The target was the S1 RNA-binding domain-containing protein from Tenacibaculum.

Target sequence: MTNKRTIANWEKLKLEIQIGDILYGEVFKVEPYGVYVDINKDFYGIVLAPYIGKRNISLDEFPKLGEKLKVMVIHFSEFNGEFTYVSLSMKKDDIH

Starting minibinder sequence: NEEEKKKLEKEFDELLEKAIKLAEKLAEKGKIELYEEIMALLSMVYRGFMYGAEDKEEKKDWYNFLARLYNWIEKKAKQ

Folding the sequences together gives this model.
């Protein structure tokens, strides 16, 4: 069991992908605030509900577990170097 | 207009402050990972409201989302 979510790997990730990049990933967890996306990197992404692109979206309209998504990188999110994730958008204007 | 924009921004700032204080109570209870998760989420909500929203209606959407997130945080604080 190897911890791949290190500071060094976070900095490496920022060299591999950039804000505005288009990625493909798979939903692996659904929360009331958004969906977690496996982007085949050492860190996962989250699509927050407003970035799903439907106004006033209800929870039952979220992408489902296992659903494959086309997403755009918005930001590299963290707090004090902790709880690090890639913020993603699936809004149509962002992903075409 | 400018008055409506300032009012919405004030309401957002007040709700965000409440959310941060509620998250800080989780840290005081020793729930450090949950606190960090919430603070990272709140920073992205702030970015979405201030820089991501293209118009007033999108700013309102981010405010309403913050209200939903606040309720979720409040429930977590009771567990």
């Amino acid at each position: 069991m190897t911890n791949k979510r290190t500071i060094a790997n976070w900095e490496k990730l920022k060299l591999e992908i950039q804000i505005g990049d288009i990625l493909y990933g798979e939903v692996f967890k659904v929360e009331p605030y958004g969906v977690y996306v496996d982007i085949n990197k050492d860190f996962y992404g989250i699509v927050l509900a407003p970035y799903i692109g439907k106004r006033n979206i209800s929870l039952d309209e979220f992408p489902k577990l296992g659903e494959k998504l086309k997403v755009m990188v918005i930001h590299f999110s963290e707090f004090n170097g902790e709880f690090t994730y890639v913020s993603l958008s699936m809004k149509k204007d962002d992903i075409h | 207009n400018e008055e409506e924009k300032k009012k919405l921004e004030k309401e957002f700032d007040e709700l965000l402050e409440k959310a941060i204080k509620l998250a800080e109570k989780l840290a005081e209870k020793g729930k450090i990972e949950l606190y960090e998760e919430i603070m990272a989420l709140l920073s992205m909500v702030y970015r979405g409201f201030m820089y991501g929203a293209e118009d007033k209606e999108e700013k309102k959407d981010w405010y309403n989302f913050l209200a939903r997130l606040y309720n979720w945080i409040e429930k977590k604080a009771k567990q």

All structures and binding outcomes described here came from computational prediction, and none was measured.

## Step 1: E36V+N64G

In the binder's second helix, E36 lay against target F79 and the like-charged E82, while N64 in the third helix grazed target N56. The double mutant scored about level with the starting design, which remained the running best. V36 added a contact with target F83 and G64 held none, so removing the charge brought no net benefit in this pairing.

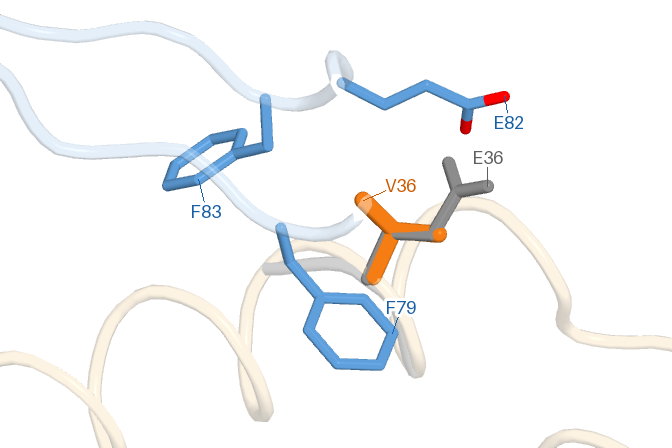
E36V is shown beside target F79, E82 and F83, with the old side chain gray, the new one orange and target residues blue. Here and below, any dashes link polar atoms that lie close in one sampled model; the discussion ignores those that don't recur across predictions.

## Step 2: E37W

Binder E37 hydrogen-bonded to target Y33 and rested on F83. Tryptophan here came out behind in the prediction and was dropped. It hydrogen-bonded to target Y36 and reached Y44, I46, T84 and Y85, but both original contacts disappeared, and binder A40 shifted from target F83 to T84. The new surface apparently did not repay the disturbance.

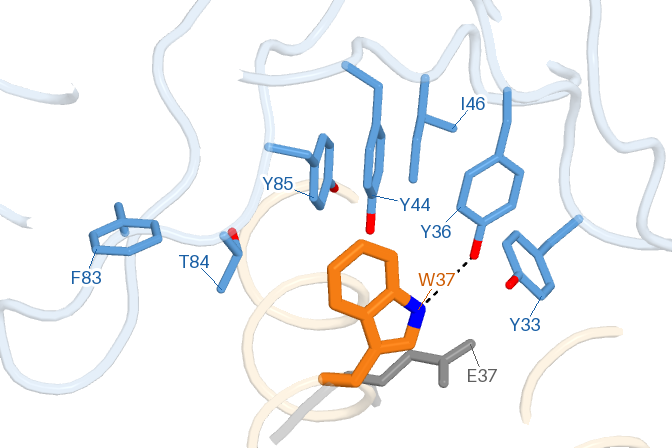
E37W is shown with target Y33, Y36, F83 and Y85.

## Step 3: E37P

The same glutamate, between target Y33 and F83, was changed to proline. This variant was far inferior by the score. Only the F83 contact survived, and proline, lacking a backbone amide hydrogen, probably also strained the helix.

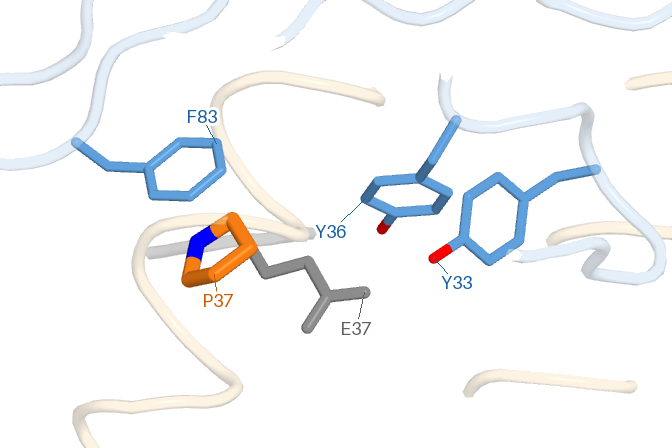
E37P is shown with target Y33, Y36 and F83.

## Step 4: Y35E+D61G

Binder Y35 leaned on target F79, and D61 in the third helix formed a salt bridge with target R55. Replacing both put the design far behind, with no reliably predicted complex. Losing an aromatic contact, losing the charge pair or loosening the helix with glycine could each have contributed.

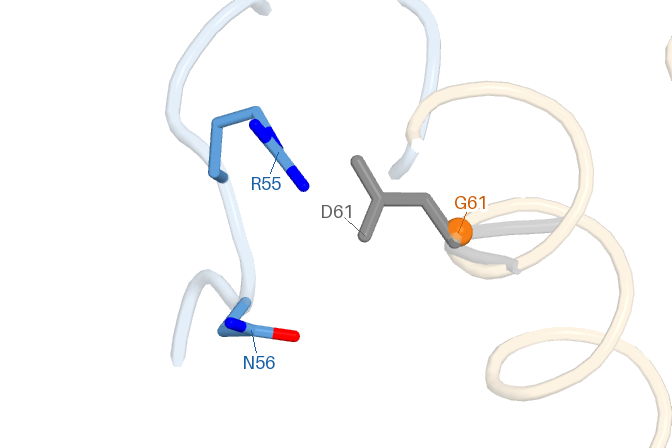
D61G, laid onto the earlier design's pose, is shown near target R55 and N56.

## Step 5: G48V+W72I

Binder G48 lay just within reach of target Y51, and W72 covered the target loop residues P32 and Y33. By the score, the pair was greatly inferior, and its placement on the target was uncertain. Valine may have crowded a tight space, or isoleucine may have been a poor substitute for the broad indole ring.

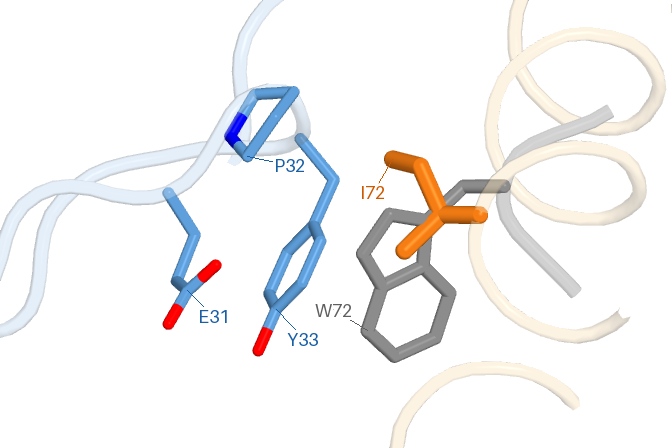
W72I is shown beside target E31, P32 and Y33.

## Step 6: A40Y

The methyl group of binder A40 touched target F83. With tyrosine in its place, the design fell far behind in the prediction. No dependable binding mode emerged, suggesting that the long, rigid ring could not be accommodated against the target's strands.

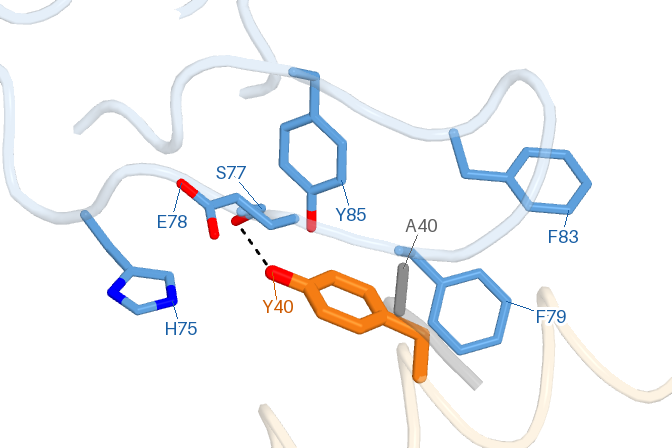
A40Y is shown among target S77, E78, F79, F83 and Y85.

## Step 7: E57R+E58L

In the binder's third helix, E57 brushed target R55 and E58 formed a salt bridge with target K91. The double mutant proved far inferior by the score and could not be placed with confidence. It removed two negative charges near basic target residues and added a positive one, a plausible electrostatic cause.

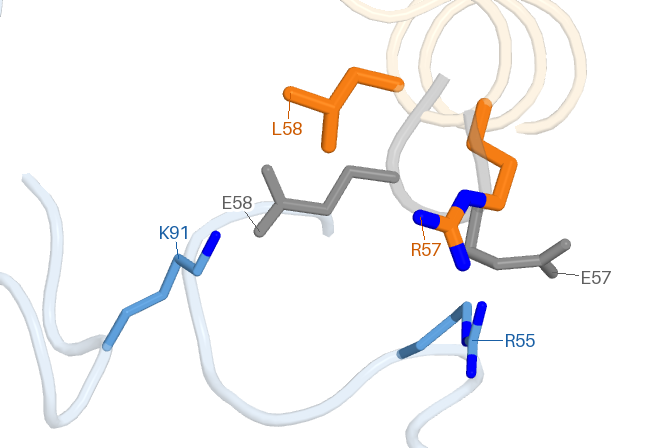
E57R+E58L is shown with target R55 and K91.

## Step 8: Y35I+M44W

Binder Y35 contacted target F79, while M44 lay across the strand residues H75, S77 and S87. These mutations came out far behind, leaving the pose unresolved. Tryptophan may have been too bulky where flexible methionine had fitted, although the loss of Y35, shared with step 4, could also have been responsible.

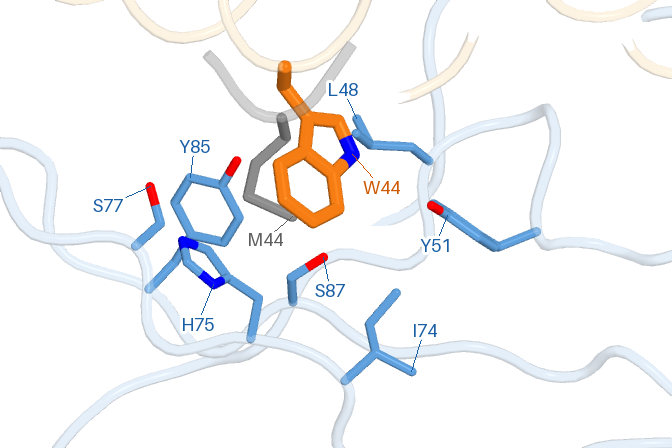
M44W is shown among target L48, H75, S77, Y85 and S87.

## Step 9: L41A+E57V

Binder L41 sat against target Y33, and E57 lay at the fringe of target R55. The prediction placed this variant far behind the starting design, still the running best, and gave no trustworthy complex. Reduced hydrophobic cover for Y33 and the loss of an acid near R55 were both possible causes.

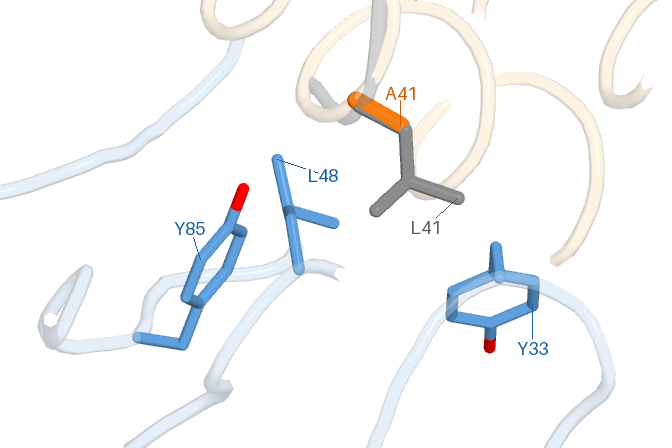
L41A, laid onto the earlier design's pose, is shown with target Y33, L48 and Y85.

## Step 10: E36N+R47I

Binder E36 touched target F79 and E82, and R47 lay along target H75. The score was essentially unchanged, and neither mutation was kept. N36 gained a hydrogen bond to target N80, whereas I47 hardly reached H75. The effects may have cancelled, or both may have been small.

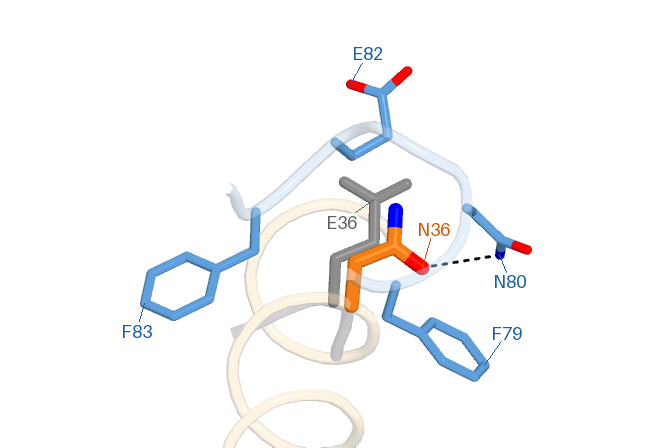
E36N is shown with target F79, N80, E82 and F83.

## Step 11: E36F

Binder E36, next to target F79 and E82, was next replaced by phenylalanine alone. The variant came out ahead in the prediction and became the running best. F36 touched the same two residues. Since valine and asparagine had also removed the charge without a gain, albeit with accompanying mutations, the benefit probably involved the aromatic ring meeting F79.

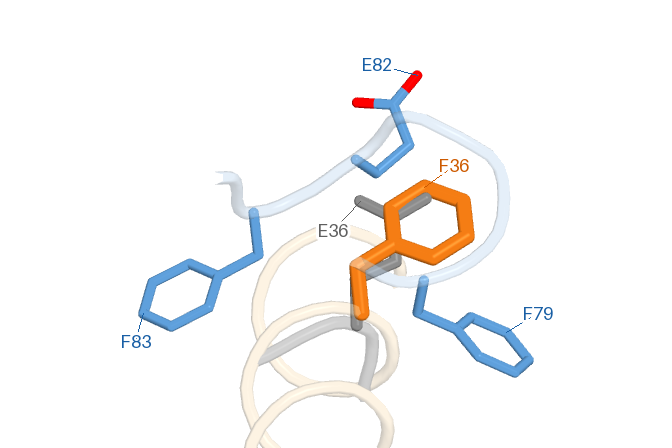
E36F is shown with target F79, E82 and F83.

## Step 12: F36L+E37Q

Binder F36 rested on target F79 and E82, and E37 still engaged target Y33 and F83. This combination was far inferior to the running best by the score. All of those contacts persisted, and Q37 added a hydrogen bond to target Y36, so the contacts did not explain the decline.

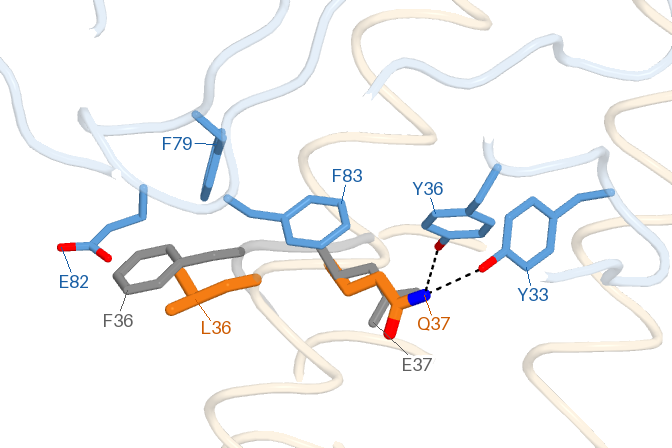
F36L+E37Q is shown with target Y33, Y36, F79, E82 and F83.

## Step 13: F36L

The ring facing target F79 and E82 was exchanged for leucine, this time with binder E37 retained. The design came out behind, though by less than in step 12, and F36 stayed. L36 kept both partners, and E37 gained a hydrogen bond to target Y36. A flat aromatic face thus seemed to suit this site better than a branched aliphatic group.

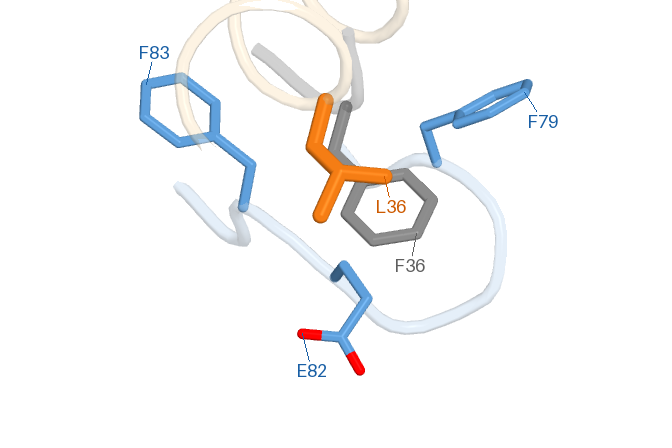
F36L is shown with target F79, E82 and F83.

## Step 14: L22A+A40L

L22, in the binder's first helix, had no lasting target contact, and A40 touched only target F83. Superior by the score, the double mutant became the running best. A22 stayed off the interface, but L40 spread across target S77, E78, F79, F83, T84 and Y85. Binder E33 reached target F83 and binder F36 reached N80 and F83, while E37 lost its hydrogen bond to target Y33. Leucine likely filled space that alanine left empty and tyrosine could not fit, although its effect was not separated from that of L22A.

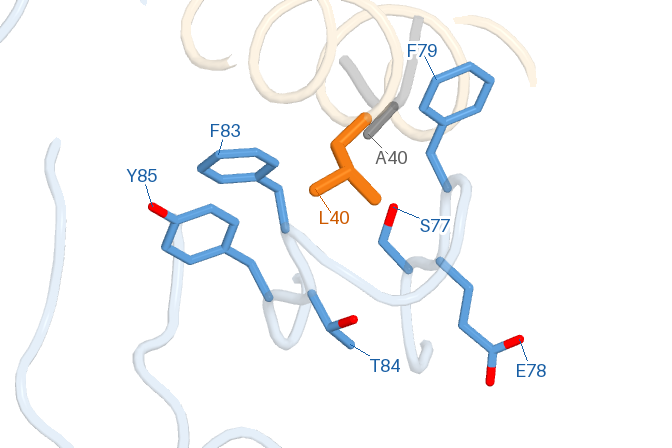
A40L is shown among target S77, E78, F79, F83, T84 and Y85.

## Step 15: F36Y+E37Q

Binder F36 now lay on target F79, N80 and F83, while E37 hydrogen-bonded to target Y36 and touched Y85. The two mutations came out ahead in the prediction and were carried forward. Binder Y36 preserved the ring contacts and added a hydrogen bond to target N80. Q37 hydrogen-bonded to both target Y33 and Y36 and returned to F83. These bonds may have supplied the gain, but E37Q had deepened the loss alongside L36, so its value appeared to depend on its surroundings.

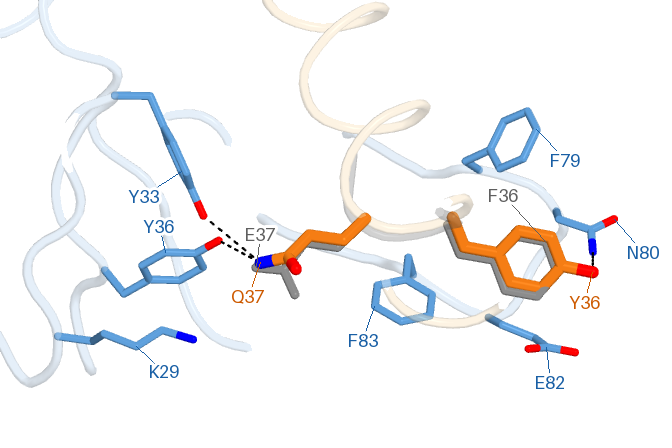
F36Y+E37Q is shown with target Y33, Y36, F79, N80 and F83.

## Step 16: F65L

F65, in the binder's third helix, occupied a hydrophobic patch formed by target Y33, L48, A49 and P50. Leucine was inferior by the score and was not retained. It no longer reached A49, and binder Q37 lost target F83. New contacts elsewhere, including a hydrogen bond from binder R68 to the backbone of target P32, apparently could not offset the poorer filling.

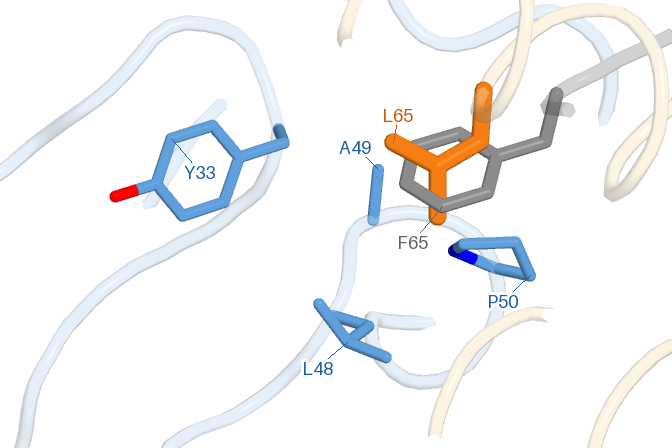
F65L is shown with target Y33, L48, A49 and P50.

## Step 17: L41Y+W72L

Binder L41 and W72 both pressed on target Y33. Mutating them together left the design far behind the running best. The binder adopted a different pose, with Y41 hydrogen-bonded to target S77 and L72 making no stable contact. Removing two supports of Y33 at once probably unseated it.

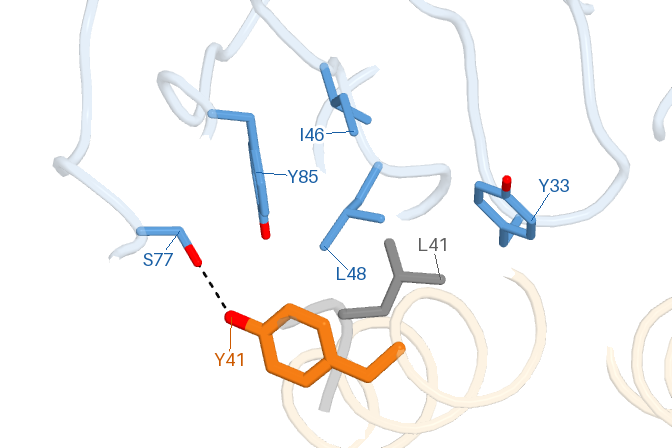
L41Y is shown with target Y33, I46, L48, S77 and Y85.

## Step 18: Y51K+W62F

Binder Y51 made no consistent target contact, whereas W62 spanned target L48, P50 and Y51. The score ranked this variant as far inferior. F62 kept target P50 and Y51 but lost L48, and K51 remained out of contact. The smaller ring may have underfilled the site, though an effect of Y51K on the binder's fold could not be excluded.

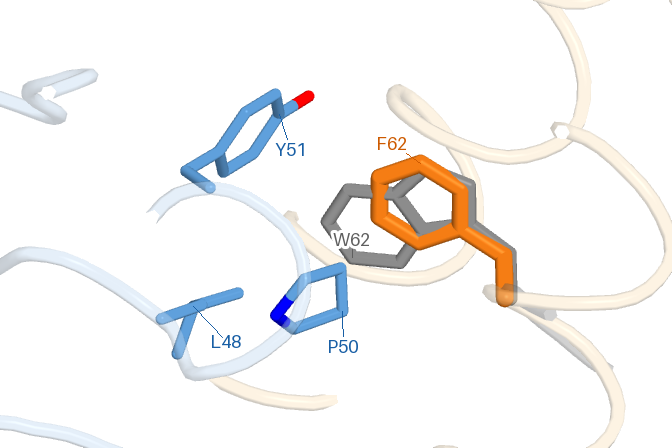
W62F is shown with target L48, P50 and Y51.

## Step 19: E54K

E54, in a binder loop, had no persistent target partner. Reversing its charge left the prediction about even, and the running best was unchanged. K54 found no partner either, consistent with a position outside the interface.

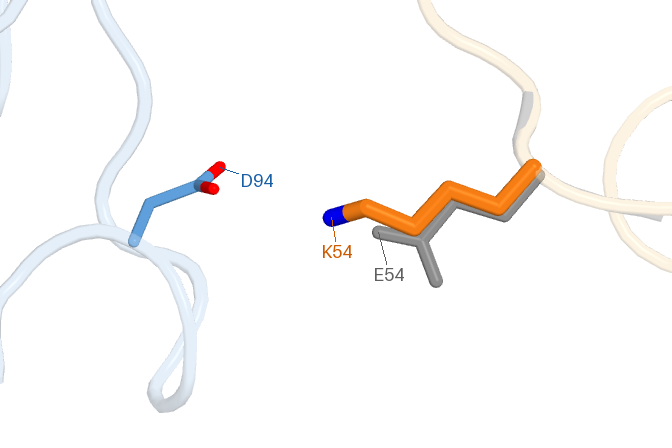
E54K is shown with target D94.

## The final design and the target's preferences

The best design was that of step 15, carrying L22A+E36Y+E37Q+A40L relative to the start. It came out far ahead of the starting design, with a confidently predicted interface.

Final sequence: NEEEKKKLEKEFDELLEKAIKAAEKLAEKGKIELYYQIMLLLSMVYRGFMYGAEDKEEKKDWYNFLARLYNWIEKKAKQ

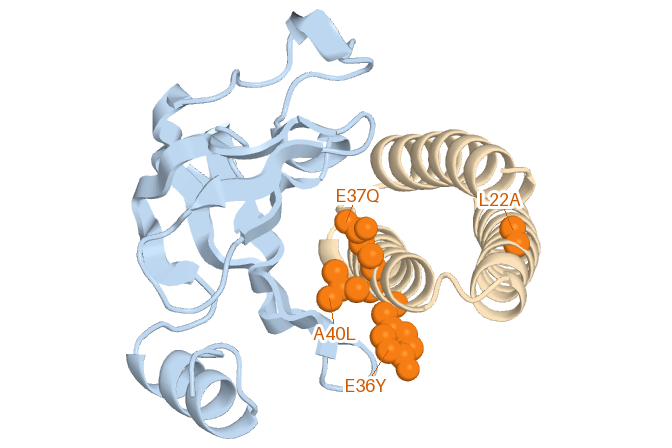
The final complex is shown with the target pale blue, the binder pale orange and side chains differing from the start as orange spheres.

Along the binder's second helix, the predictions favored an aromatic ring at position 36 against target F79 and F83, with tyrosine also able to hydrogen-bond to N80. They favored leucine at 40, over target S77, E78 and Y85, and, in that setting, glutamine at 37 to bridge target Y33 and Y36. Tryptophan or proline at 37, tyrosine at 40 and leucine at 36 were disfavored.

Target Y33 and the surface from L48 to Y51 appeared to need broad hydrophobic cover, supplied by binder L41, M44, W62, F65, L69 and W72. Every variant that shrank one of the aromatic residues in this set fell behind, although only F65 was tested alone. On evidence from paired mutations, the predictions also favored retaining binder Y35, keeping bulk out of positions 44 and 48, and preserving the acids E57, E58 and D61 opposite target R55 and K91.